The target is a polymerase nucleotidyl transferase domain-containing protein from an Elusimicrobiota bacterium, possibly a single domain of it.

Target sequence: MFKIRSRIERKILNYFFLNEEKRNYVNELARIIEEDAKNVHRILLHLEDTGILTSEFAGKERYFSVNKKNPVYKEYKSIFLKTAGIDELLRKVLKPIKELKEAYIYGSYANKKFASNSDIDLLLVGNHNVITAQRILNKIQKNINREINVVNITPEEIERKKKNKDQFVKTVFSNKIIKLL

Starting minibinder, 68 residues: SLDELERLIREIFREVQAMDQGMRNYFSRLEQRFVRIEASPAGPEQERKMRRLYRELKELRQRVRAAQ

The site spans a helix bearing Val130, Ile131, Gln134 and Arg135, a stretch from Glu147 to Thr154 that is mostly strand, and helical residues Glu157, Lys161 and Phe168. Throughout, residues numbered above 100 are the target's and all others are the binder's. Every structure and binding outcome here is computed, not measured.

## Design 1

The edits I9M, R14H, A18D and R36H make the modelled interaction much weaker than in the starting design. Originally, binder Ile9 rests against target Ile131 and Arg36 forms a salt bridge with Glu147, while Arg14 and Ala18 make little contact. The variant has no reliable pose, so the cause is unresolved.

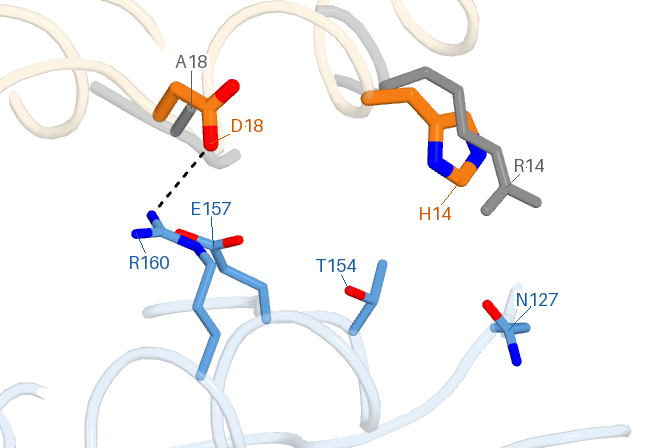
A18D and R14H near target Thr154, Glu157 and Arg160, with old side chains gray, new ones orange and target residues blue. Only one of the repeated predictions is pictured each time, with dashes for its possible hydrogen bonds; the discussion ignores those that don't recur across predictions.

## Design 2

With I9W, R24Y, E31N and V35D applied to the starting design, predicted affinity is far lower. No binding mode is well defined. Glu31 originally hydrogen-bonds to Gln134 and Asn152, and Val35 lies against Gln134, Arg135 and Asn138. Burying a charge at position 35 or crowding Ile131 with tryptophan could be responsible.

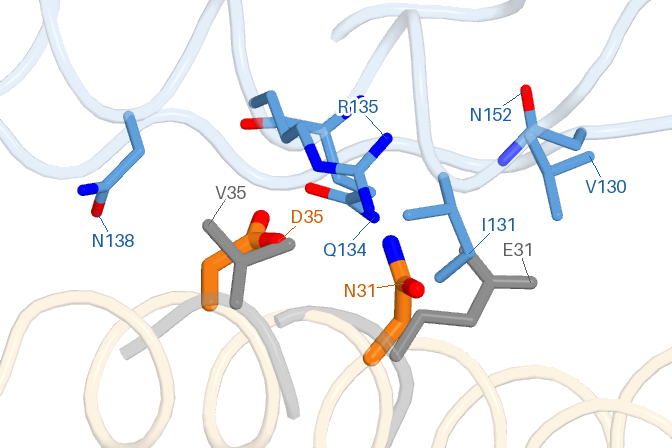
E31N and V35D, overlaid on the earlier pose, with target Gln134, Arg135, Asn138 and Asn152.

## Design 3

Combining I9V, F34S, R36E and E38S is predicted to be severely damaging. Placement on the target becomes uncertain. The edits shrink two side chains touching Ile131, remove the Glu38 salt bridge to Arg135, and make the partner of Glu147 acidic. Lost packing and poorer charge matching may add up.

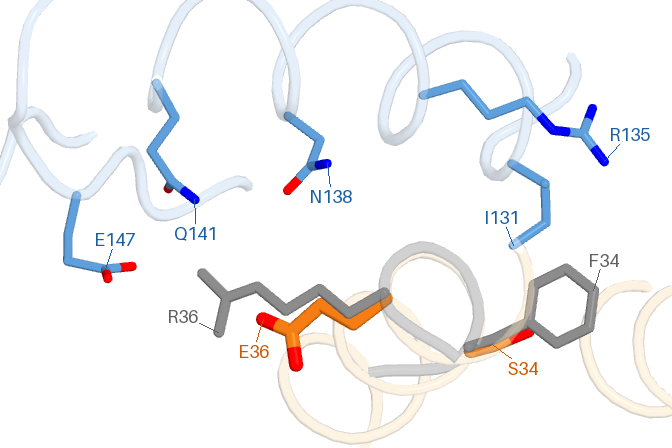
R36E and F34S, overlaid on the earlier pose, with target Ile131, Arg135 and Glu147.

## Design 4

After Q21L and R24E, the modelled interface deteriorates. Glu24 turns a like-charge pairing with Lys161 into a salt bridge, but both it and binder Asp20 now lie near acidic Glu157. Leu21 loses the contact Gln21 makes with Phe168, and the Glu31 hydrogen bond to Gln134 disappears. These costs seem to outweigh the new bridge.

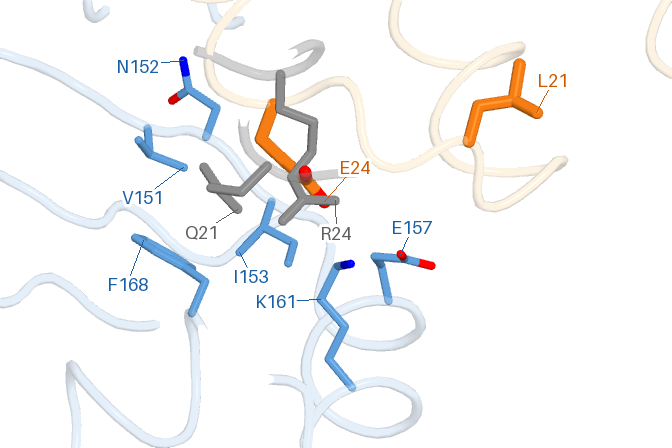
R24E and Q21L with target Val151, Glu157, Lys161 and Phe168.

## Design 5

E6K and Q17A together lower predicted affinity sharply. No dependable complex emerges. Lysine reverses the charge that pairs with Arg135, and alanine cannot reproduce the Gln17 hydrogen bond to the Thr154 backbone or its reach toward Ile153 and Glu157. Either edit could account for the decline.

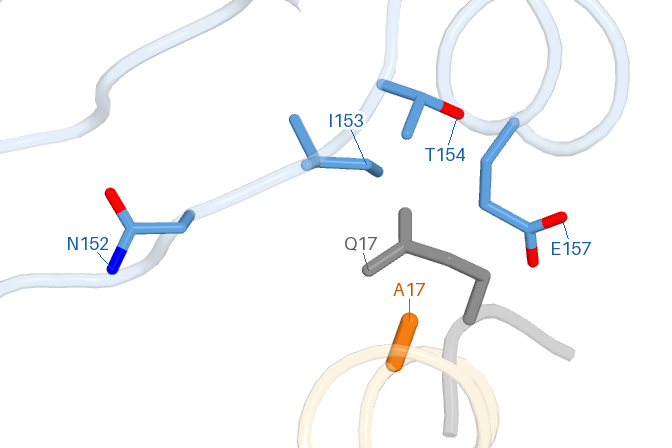
Q17A with target Ile153, Thr154 and Glu157.

## Design 6

The pair Q21K and Q32T leaves the modelled interaction much weaker. Beforehand, Gln21 contacts Phe168, and Gln32 only grazes Gln134, Gln141 and Ile148. Disturbing the Phe168 contact is a possibility, but the variant cannot be placed reliably enough to tell.

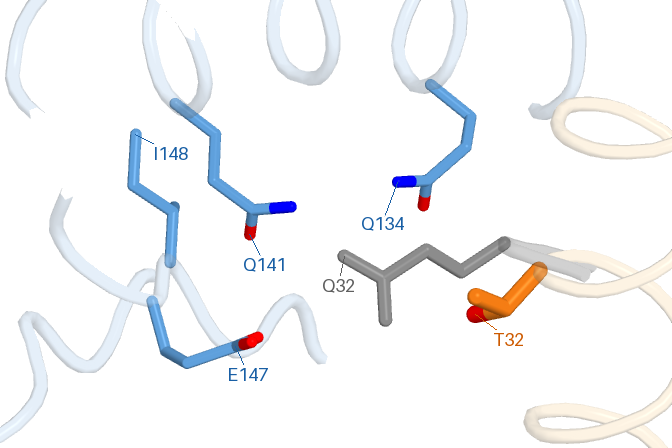
Q32T with target Gln134, Gln141, Glu147 and Ile148.

## Design 7

F13L, Q17I, E31A and F34L are jointly predicted to be highly damaging. Phe13 covers Val130 and Asn152 through Thr154, whereas Leu13 merely brushes Val130. Ile17 has no stable contact, and Ala31 touches Gln134 without hydrogen bonding. Leu34 still meets Ile131, so a loosened hold on the strand is the likelier cause.

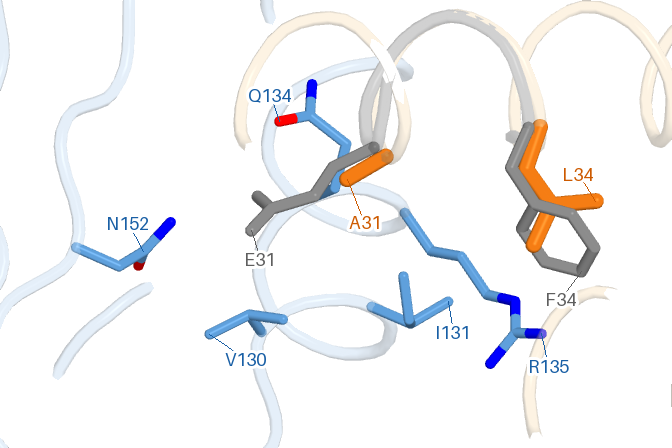
E31A and F34L with target Val130, Ile131, Gln134 and Asn152.

## Design 8

Under R24W and V35D, the modelled interface deteriorates greatly. The pose is undetermined. Tryptophan adds bulk beside Lys161, and aspartate puts a charge where valine fits against the target helix. V35D also appears in design 2, which casts suspicion on it without isolating it.

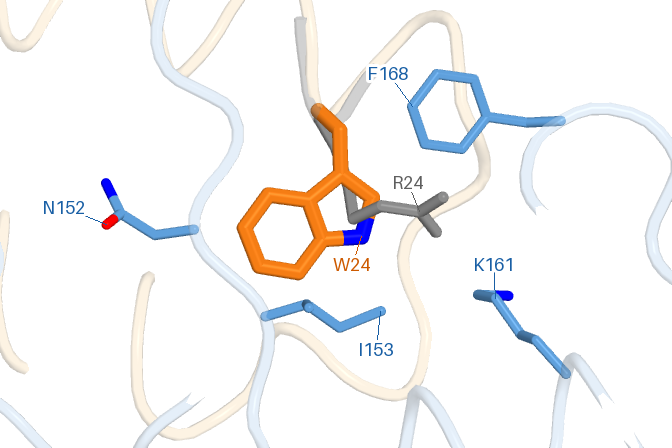
R24W, overlaid on the earlier pose, with target Ile153, Lys161 and Phe168.

## Design 9

E6A with R14Y gives much lower predicted affinity. Tyr14 gains contact with Thr154, but Ala6 loses the Arg135 salt bridge and most contact with Ile131. On the binder's second helix, Glu31 leaves Gln134 and Arg36 leaves Glu147. These distant losses suggest that the whole binder shifts, which either edit might cause.

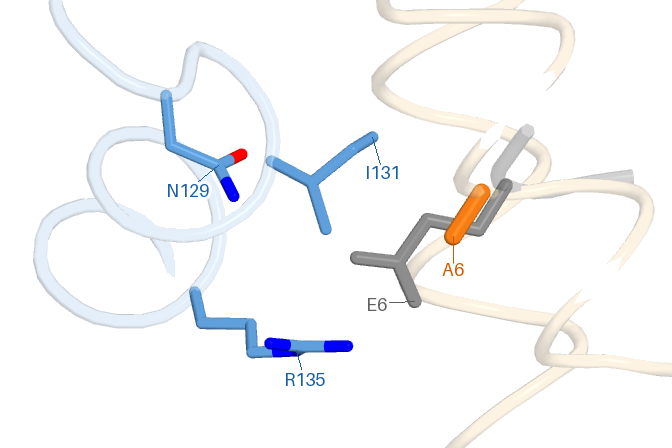
E6A with target Asn129, Ile131 and Arg135.

## Design 10

When Q17I, A18N, Q21V and V35Q are introduced, the modelled interaction gets far weaker. No convincing pose remains. Isoleucine cannot supply the side-chain hydrogen bond from position 17 to Thr154, a plausible liability shared with designs 5 and 7. Altered packing against Phe168 and the target helix may contribute.

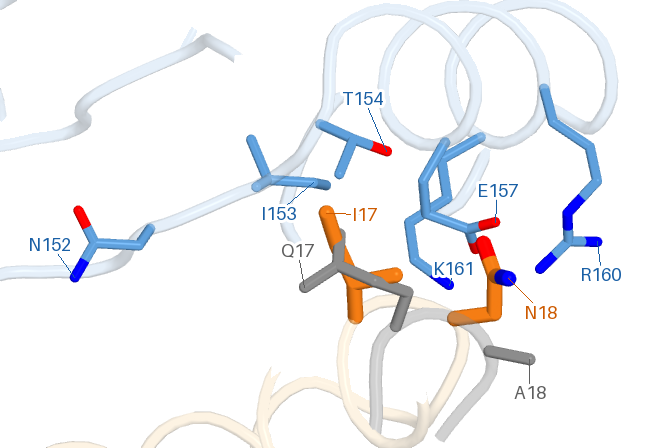
Q17I and A18N, overlaid on the earlier pose, with target Ile153, Thr154, Glu157 and Lys161.

## Design 11

The set F13S, R14N, N25A and E31F is predicted to be strongly damaging. Phe31 lies against Val130, Ile131 and Gln134 but offers no hydrogen bonds, and Ser13 scarcely reaches Asn152. Gln17 switches its backbone partner from Thr154 to Asn152, and Glu6 loses its salt bridge. The added nonpolar contact apparently cannot compensate.

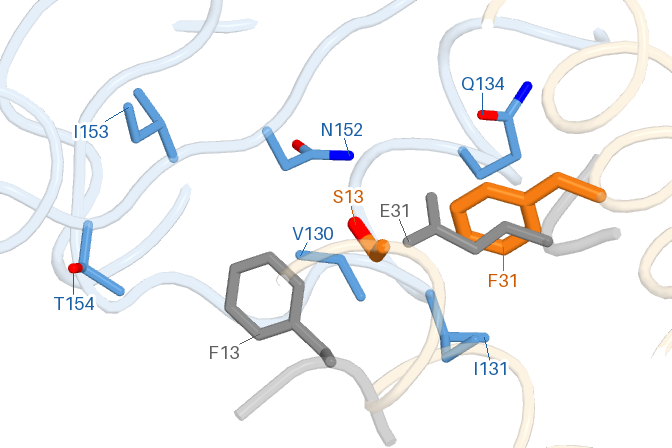
E31F and F13S with target Val130, Ile131, Gln134 and Asn152.

## Design 12

With E6K, F13L, E31D and E38K, predicted affinity is far lower, and the starting design remains the best design so far. Both acidic partners of Arg135 become lysines, while residues 13 and 31 shrink. Charge repulsion is a reasonable inference, although no trustworthy pose confirms it.

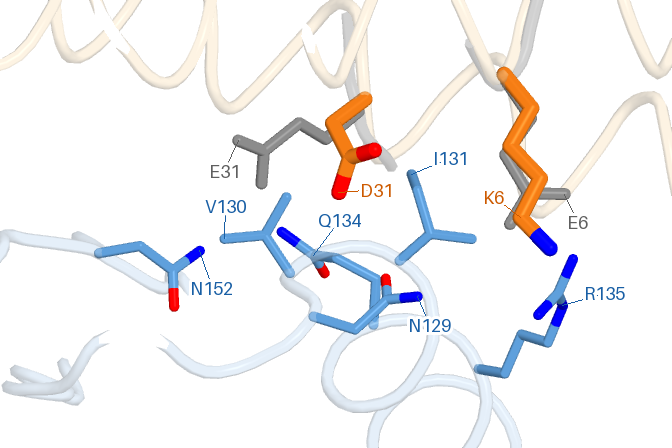
E31D and E6K, overlaid on the earlier pose, with target Gln134, Arg135 and Asn152.

## Design 13

E31T and Q32K make the modelled interaction stronger, and both are carried forward. Where Gln32 hardly engages, Lys32 lies along Gln134, hydrogen-bonds to Gln141 and the Ile148 backbone, and replaces Arg36 as the salt-bridge partner of Glu147. Thr31 still touches Gln134 but gives up the glutamate's hydrogen bonds. The lysine's long reach and charged tip probably drive the gain, though neither edit is tested alone.

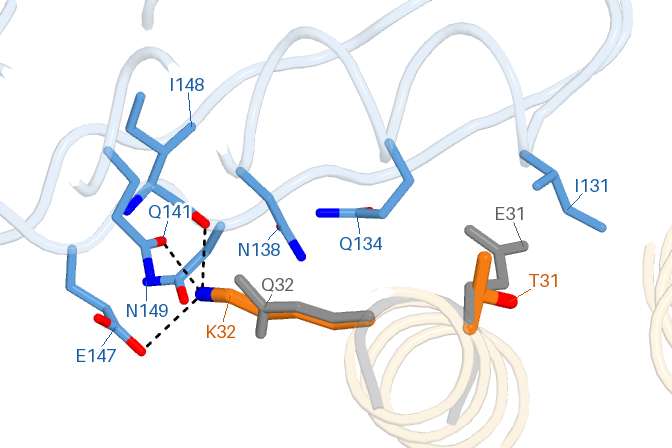
Q32K and E31T with target Gln134, Gln141, Glu147 and Ile148.

## Design 14

On adding E6A, I9V, R10L and F13H to design 13, the modelled interface improves, giving a new best design so far. Arg10, by now only skimming Asn129, becomes a leucine that joins Val9 against Ile131. His13 keeps Val130 and Asn152 but releases Ile153 and Thr154, and Ala6 forfeits the Arg135 bridge. Better hydrophobic cover of Ile131 may outweigh these losses. E6A and I9V also occur in designs 9 and 3, respectively, so a poor combined outcome need not condemn each edit.

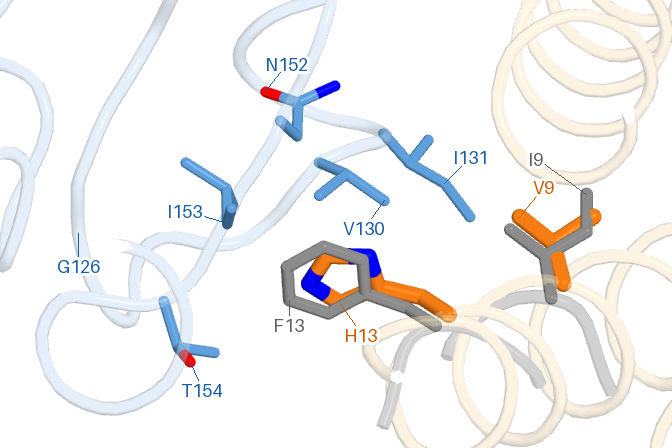
F13H and I9V with target Val130, Ile131 and Asn152.

## Design 15

A18P and M19L are predicted to be tolerated, with essentially no change from design 14, and are not kept. Both loop positions only skirt Lys161 before and after, as does position 18 with Glu157, consistent with a peripheral role.

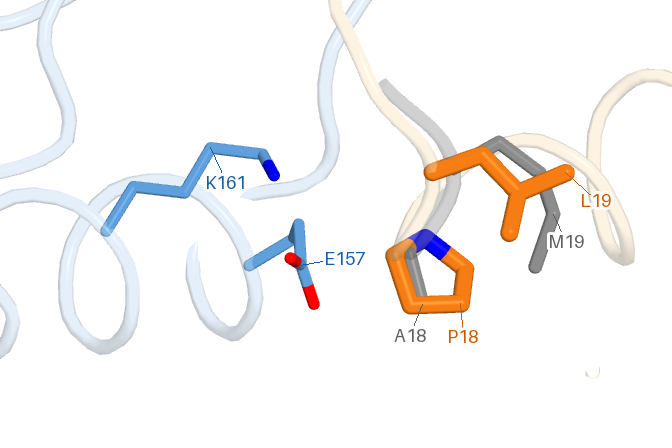
A18P and M19L with target Glu157 and Lys161.

## What the predictions favor

Design 14 is the best overall, carrying E6A, I9V, R10L, F13H, E31T and Q32K. Its predicted affinity is much higher than the starting design's, and its interface is modelled with confidence.

Final sequence: SLDELARLVLEIHREVQAMDQGMRNYFSRLTKRFVRIEASPAGPEQERKMRRLYRELKELRQRVRAAQ

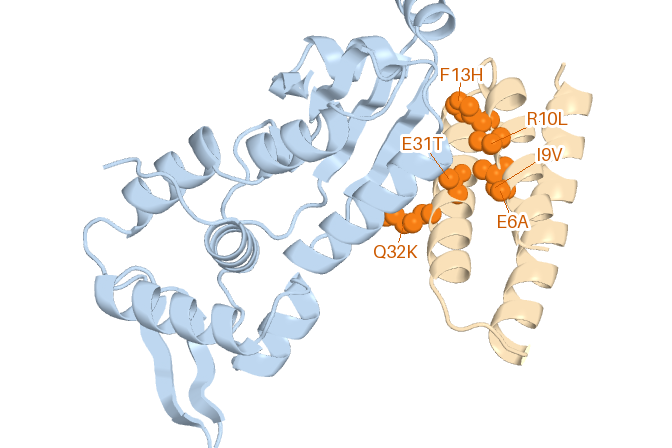
The final complex, with the target pale blue, the binder pale orange and side chains that differ from the start as orange spheres.

The predictions favor nonpolar side chains around target Ile131, supplied by binder Val9, Leu10 and Phe34, with Val35 against the same helix. Along the target's strand and the adjoining loop, they favor hydrogen bonds to backbone: Gln17 to Thr154, Ser28 to Val150, and Lys32 to Ile148. Complementary charges pair Lys32 with Glu147 and Glu38 with Arg135. A ring at position 13, glutamine at 21 beside Phe168, and a compact threonine at 31 alongside Lys32 complete the interface.

Salt bridges from positions 6 and 36 appear dispensable when other contacts compensate. The predictions disfavor replacing Gln17 or Gln21, leucine or serine at 13, polar residues at 35, and lysines facing Arg135, although each of these inferences rests on edits made in combination.